# Shaping a minibinder against a DUF1330 protein

The target is a bacterial DUF1330 domain-containing protein.

Target sequence: MPKGYWVTSYRSVTDEAALARYAALAGPAIEACGGRFLARGEAAQAYEDGVHQRIVIIEFESVERAMAAYQSPEYQAALAVLGNSAERDVRIVSGV

Starting binder: SQAILDVAVKYLTEHDEEAKKMTPEELVEVNKGLQREQGVPTSESQEFKDMLKRLQENILNPP

Here is the predicted structure of the unmutated complex.
């Protein structure tokens, strides 16, 4: 059964304190839903339209599990704390 | 209501540069001081120390 991958590319952060509060809530929410962080940190390199910002890759047992984590009450609470304090591209894709 | 987590989150988010460099023991001591200032019960359990370390990791590397 293919894994699910939650991929976040940050574009900008305008409120670091809000991001930190989001992170405090989001990390546990994601892990409670079975998320495993494979990559997290500043982009080591950006090509083409890539941005020198944070990129995160989280592995789940399936695309459905990744979607459930995003939709969970706990993660949604974290998103409310983040608000508009970061611009992000968040996509979920199936592994091979 | 008792909010040991809220005290830790507030400190770590307001002092992230300093907190990034702290050991779990240092974080425990700072947070005990803050807990006393805010009138919440203090904790020194290994469970609390582990929570602070995971919290620090998540704030250092936002999801």
């Amino acid at each position: 059964m293919p894994k699910g991958y939650w991929v976040t590319s940050y574009r900008s952060v305008t409120d670091e304190a809000a991001l930190a509060r989001y992170a405090a809530l989001a990390g546990p929410a994601i892990e409670a839903c079975g998320g495993r962080f494979l990559a997290r940190g500043e982009a080591a390199q950006a090509y083409e339209d890539g941005v020198h910002q944070r990129i995160v890759i989280i592995e789940f047992e399936s695309v459905e599990r990744a979607m459930a984590a995003y939709q969970s009450p706990e993660y949604q609470a974290a998103l409310a704390v983040l608000g508009n304090s970061a611009e992000r591209d968040v996509r979920i894709v199936s592994g091979v | 209501s008792q909010a040991i987590l809220d005290v830790a989150v507030k400190y770590l988010t307001e002092h992230d540069e300093e907190a990034k460099k702290m050991t779990p023991e240092e974080l425990v001591e700072v947070n005990k001081g803050l807990q006393r200032e805010q009138g919440v019960p203090t904790s020194e359990s290994q469970e609390f120390k582990d929570m602070l370390k995971r919290l620090q990791e998540n704030i250092l590397n936002p999801p």

Nothing here is measured in a lab: every structure and every effect is a computed prediction.

## The binder's tail and helices

Problem: The starting binder is our reference, the design to beat. Its E57 grazes target R40, and its tail residue P62 rests on target L19, A23 and R54. How does a mutant with E57H and P62I compare?

Solution: It is predicted to bind more weakly, so the reference stays. No reliable bound arrangement emerges. Losing proline's rigidity may unsettle the tail, but the two changes cannot be separated.

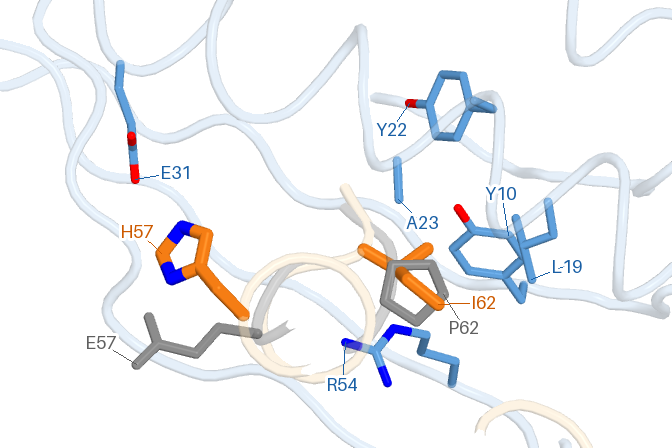
P62I and E57H with target L19, A23 and R54; old side chains are gray, new ones orange and target residues blue. Dashes in these pictures mark polar contacts in a single prediction; the description keeps to bonds found in a majority of the models.

Problem: Binder V9 lies against target A24, binder D16 has no lasting contact, and binder R54 forms a salt bridge with target E31. Are V9I, D16R and R54S together a gain, a loss or a wash?

Solution: A predicted gain, and this mutant becomes the reference. I9 still meets target A24, while R16 and S54 brush target E16 and P28, respectively. Binder N58 also settles against target A23. The salt bridge appears dispensable, though no single change can claim the credit.

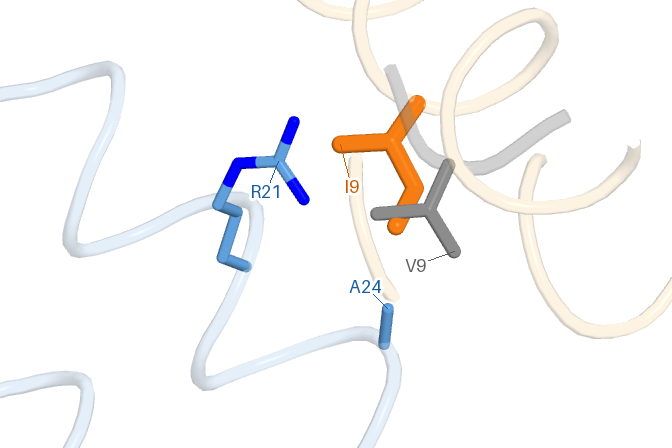
V9I with target R21 and A24.

Problem: Binder I59 touches target A20 and A24, and P62 touches target L19, A23 and R54. Binder P63 nestles among target Y22, A23, A26 and F37, its backbone hydrogen-bonded to Y10. Would I59F, P62Y and P63S make a poorer binder?

Solution: Yes, a poorer one, by prediction. The binder shifts: F59 meets target L19 and A20, Y62 moves to target R40 and G41, and S63 only skims target R54. Binder N61 loses its hydrogen bonds, suggesting that the tail has left its seat.

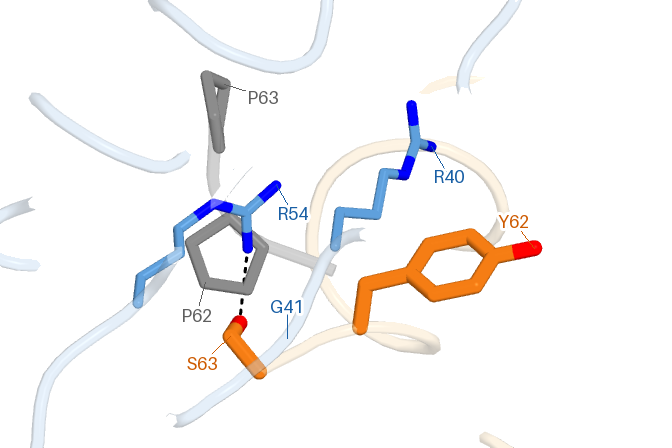
P63S and P62Y with target R40, G41 and R54, the old binder overlaid on the new pose.

Problem: Binder I9, on helix 1, leans on target A24. With the reversal I9V, would the binder hold on more firmly?

Solution: No, the predicted hold is about the same, and I9 stays. V9 touches target R21 instead. The earlier gain therefore probably comes from D16R, R54S or both.

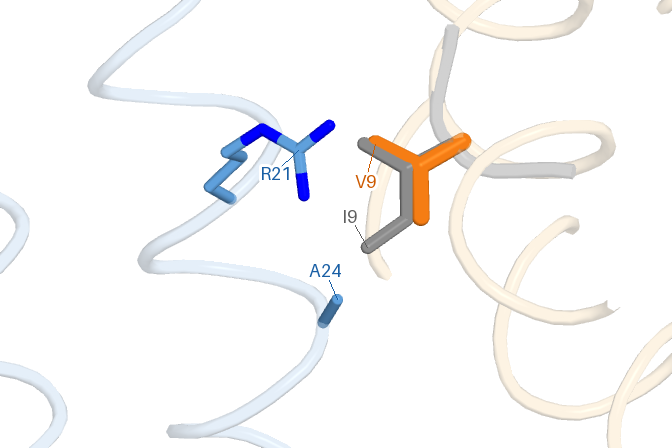
I9V with target R21 and A24.

## Around target A23 and R40

Problem: Binder N58, on helix 4, touches target A23 and hydrogen-bonds to target R40. Can N58Y out-bind the reference?

Solution: No, it is predicted to fall far short, with no dependable placement on the target. Tyrosine's ring is probably too bulky for a spot that suits a small amide.

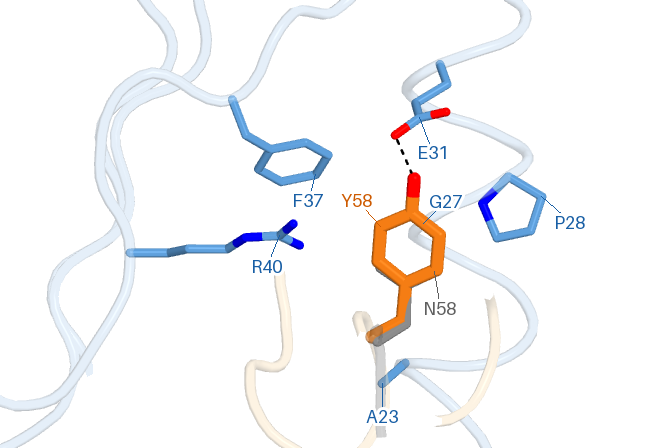
N58Y with target A23, G27, P28 and R40.

Problem: Binder P63 occupies the pocket lined by target Y22, A23, A26 and F37. Is P63Y deleterious to binding?

Solution: Yes, severely so in the prediction. The new contacts are uncertain, but a pocket that fits proline's compact ring plausibly lacks room for tyrosine.

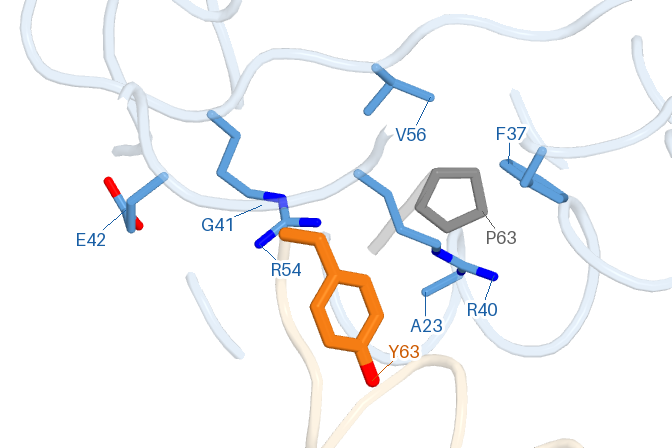
P63Y, overlaid on the earlier pose, with target A23, F37, R40 and V56.

Problem: Return to binder N58, which reaches target A23 and R40. Is the smaller N58S a gain, a loss or a wash?

Solution: A predicted loss. S58 keeps target A23 but loses the bond to R40, although binder P63 gains one to target Y22. Serine seems too short, so this position apparently needs reach as well as polarity.

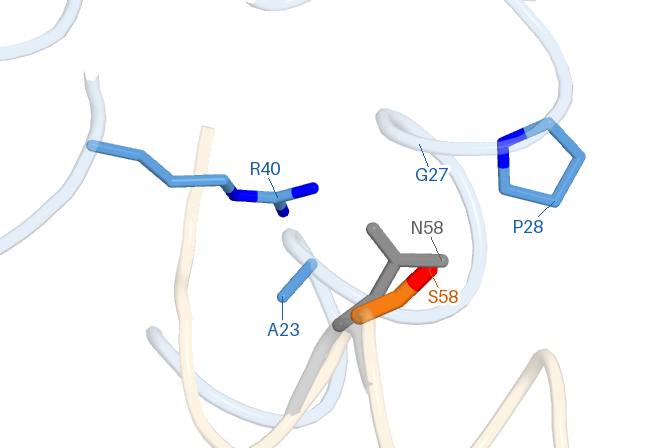
N58S with target A23 and R40.

## Along the target helix near L19 and A20

Problem: Binder T13 sits against target A17 and A20, while binder E18 and M22 make no persistent contact. Suppose we introduce T13D, E18K and M22G: is the binder poorer?

Solution: Yes, it is predicted to be poorer. D13 retains only target A20, and K18 and G22 remain out of contact. A charge beside alanines or a floppier loop could be responsible.

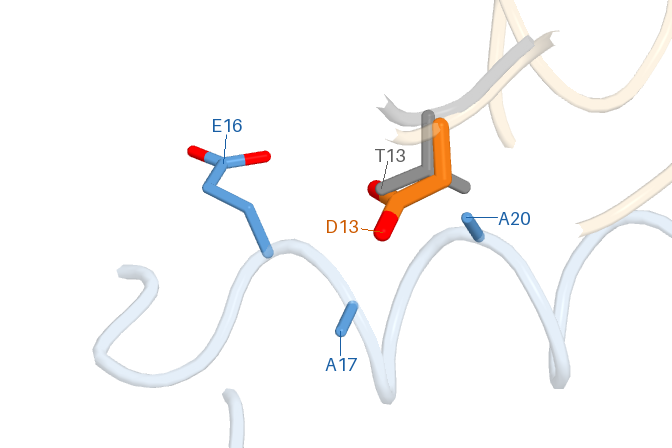
T13D with target E16, A17 and A20.

Problem: Binder P62 fits against target L19, A23 and R54, and its backbone hydrogen-bonds to that arginine. Would P62D give a firmer hold?

Solution: No, the predicted hold is far less firm, and no trustworthy complex emerges. Pairing aspartate with arginine sounds attractive, but proline's nonpolar ring and constrained backbone probably matter more.

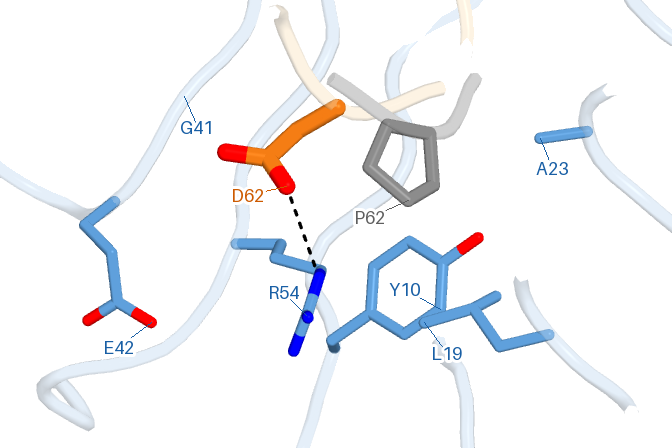
P62D with target L19, A23 and R54.

Problem: Binder I59 spans target A20 and A24. Can I59L, a swap between isomers, out-bind the reference?

Solution: No, its predicted binding falls short. L59 keeps only target A20, and binder N61 loses its bond to target R54, despite new polar contacts elsewhere. Isoleucine's branching may fit the two alanines better.

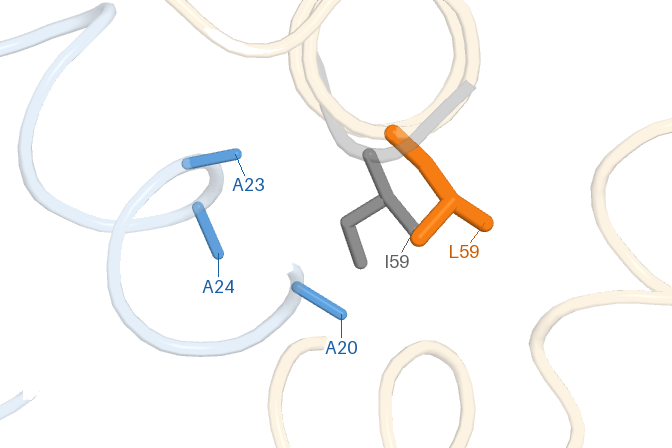
I59L with target A20, A23 and A24.

## The binder's helical body and the tail pocket

Problem: Binder Q35, on helix 3, has no sustained contact with the target. Is Q35M deleterious?

Solution: No, it is predicted to be highly advantageous, and it joins the reference. M35 stays off the interface too, yet binder I9 gains target A20, E57 forms a salt bridge with target R40, and P63 bonds to target Y22. Methionine might improve the binder's internal packing, but no direct contact explains the gain.

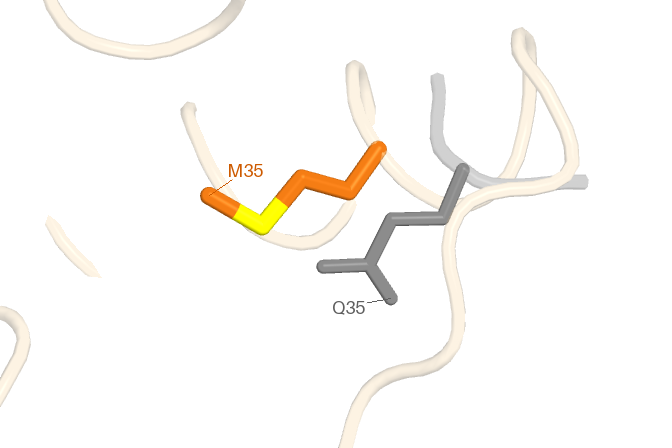
Q35M, with no target residue near enough to draw.

Problem: Binder D6 forms a salt bridge with target R21, I9 touches target A20 and R21, and P63 fills the pocket by target F37. How does a mutant with D6S, I9M and P63K compare?

Solution: It is predicted to bind far more weakly, with no reliable placement. Removing a salt bridge and offering lysine to a nonpolar pocket could both hurt, and I9M's share is unknown.

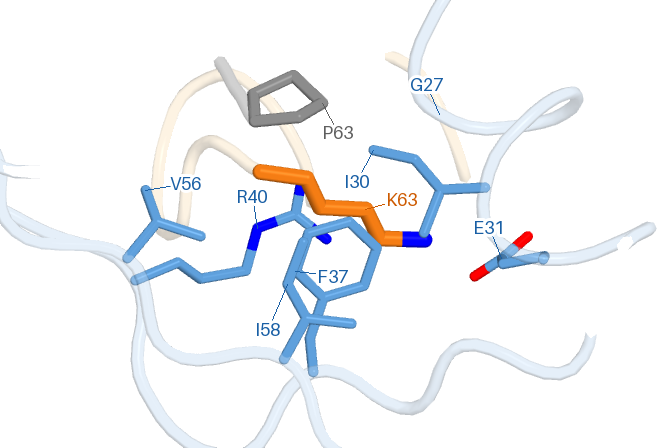
P63K, overlaid on the earlier pose, with target I30, F37 and V56.

Problem: In this reference, binder I59 only grazes target A20 and A23. Is I59Q a gain, a loss or a wash?

Solution: A large predicted loss. Q59 makes no lasting contact, and binder P63 loses target I30. So modest a shift in contacts hardly explains the size, though a polar amide probably suits these alanines poorly.

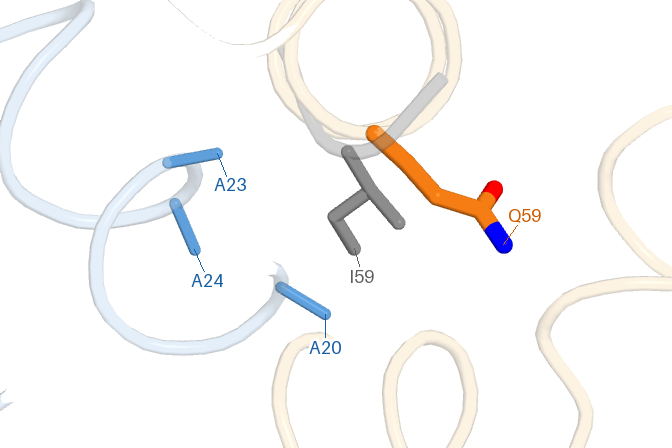
I59Q with target A20, A23 and A24.

Problem: Binder L5 brushes target R21 and A24, L55 rests on target A24, and P63 sits in its pocket. Would L5D, L55I and P63I make a poorer binder?

Solution: Yes, a much poorer one is predicted. D5 and I55 lose steady contact. I63 keeps the bond to target Y10 and touches target A23, A26, F37 and V56, but neighboring P62 loses target A23 and its bond to R54. Filling the pocket is apparently not enough, though any of the three changes may contribute.

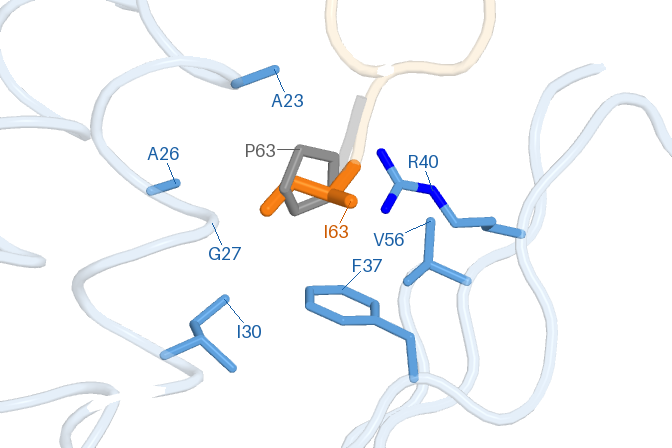
P63I with target A23, A26, F37 and V56.

## Facing target R21 and A24

Problem: With M35 in place, binder I9 contacts target A20 and R21. Would I9V hold the target more firmly in this setting?

Solution: Yes, more firmly by prediction, and V9 enters the reference. It lies against target A17 and A20. The same change was neutral before Q35M, which may alter how helix 1 sits.

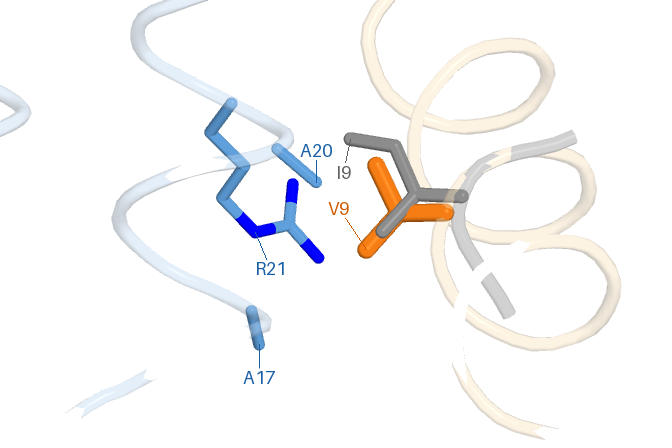
I9V with target A17, A20 and R21.

Problem: Binder L55 leans on target A24, and binder Q56 has no regular partner on the target. Can L55M with Q56H out-bind the reference?

Solution: Yes, it is predicted to, and both changes are kept. M55 merely skims target A24 and H56 stays out of contact, but binder I59 regains target A24. Helix 4 may sit better, through either change or both.

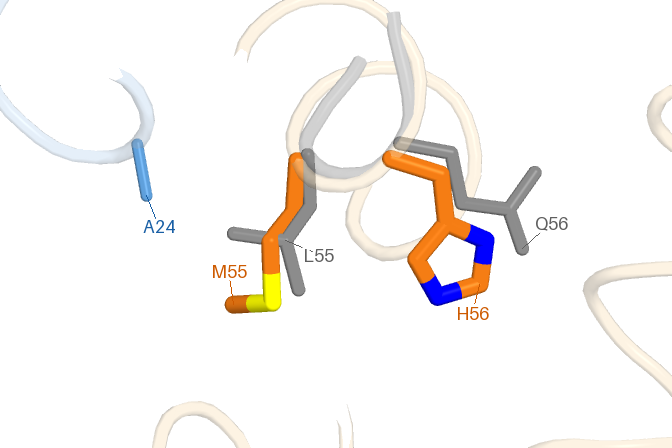
L55M and Q56H with target A24.

Problem: Binder L5 lightly touches target R21 and A24. Is L5D alone deleterious?

Solution: Yes, it is predicted to be deleterious. D5 grazes target A24 and L25 without pairing with R21, and binder N58 loses target A23. A carboxylate probably fits this nonpolar edge poorly.

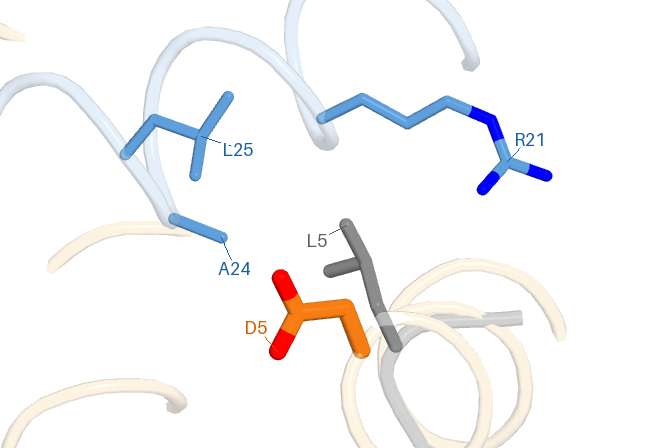
L5D with target R21, A24 and L25.

## The whole interface

The best design carries D16R, Q35M, R54S, L55M and Q56H, with valine restored at position 9. It is predicted to bind far better than the start, through a confidently modelled interface.

Best design: SQAILDVAVKYLTEHREEAKKMTPEELVEVNKGLMREQGVPTSESQEFKDMLKSMHENILNPP

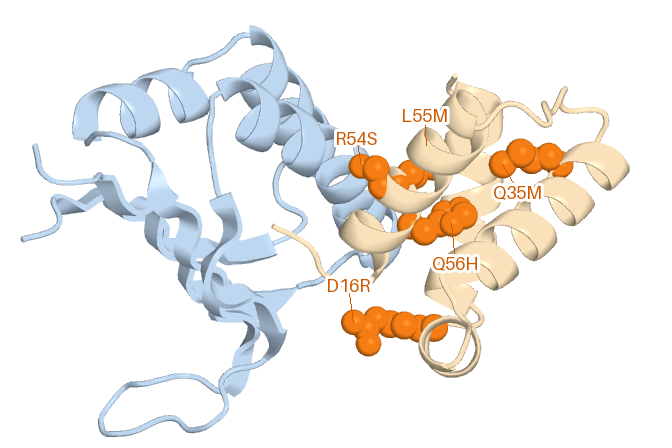
The whole complex, with the target pale blue, the binder pale orange and side chains that differ from the start as orange spheres.

The predictions favor a compact, rigid binder tail. P62 lies on target L19, A23 and R54, while P63 fits against target A26 and F37 and bonds through its backbone to Y10. Just before them, binder N58 and N61 offer small amides to target R40 and R54. Along the target's alanine-rich helix, branched nonpolar side chains suit binder positions 9 and 59, and binder D6 pairs with target R21. Methionine at binder position 35 is favored without touching the target, and M55 and H56 are favored as a pair.

The predictions argue against replacing either tail proline, making binder position 58 bulkier or shorter, reshaping I59 or making it polar, and placing an acid at binder position 5.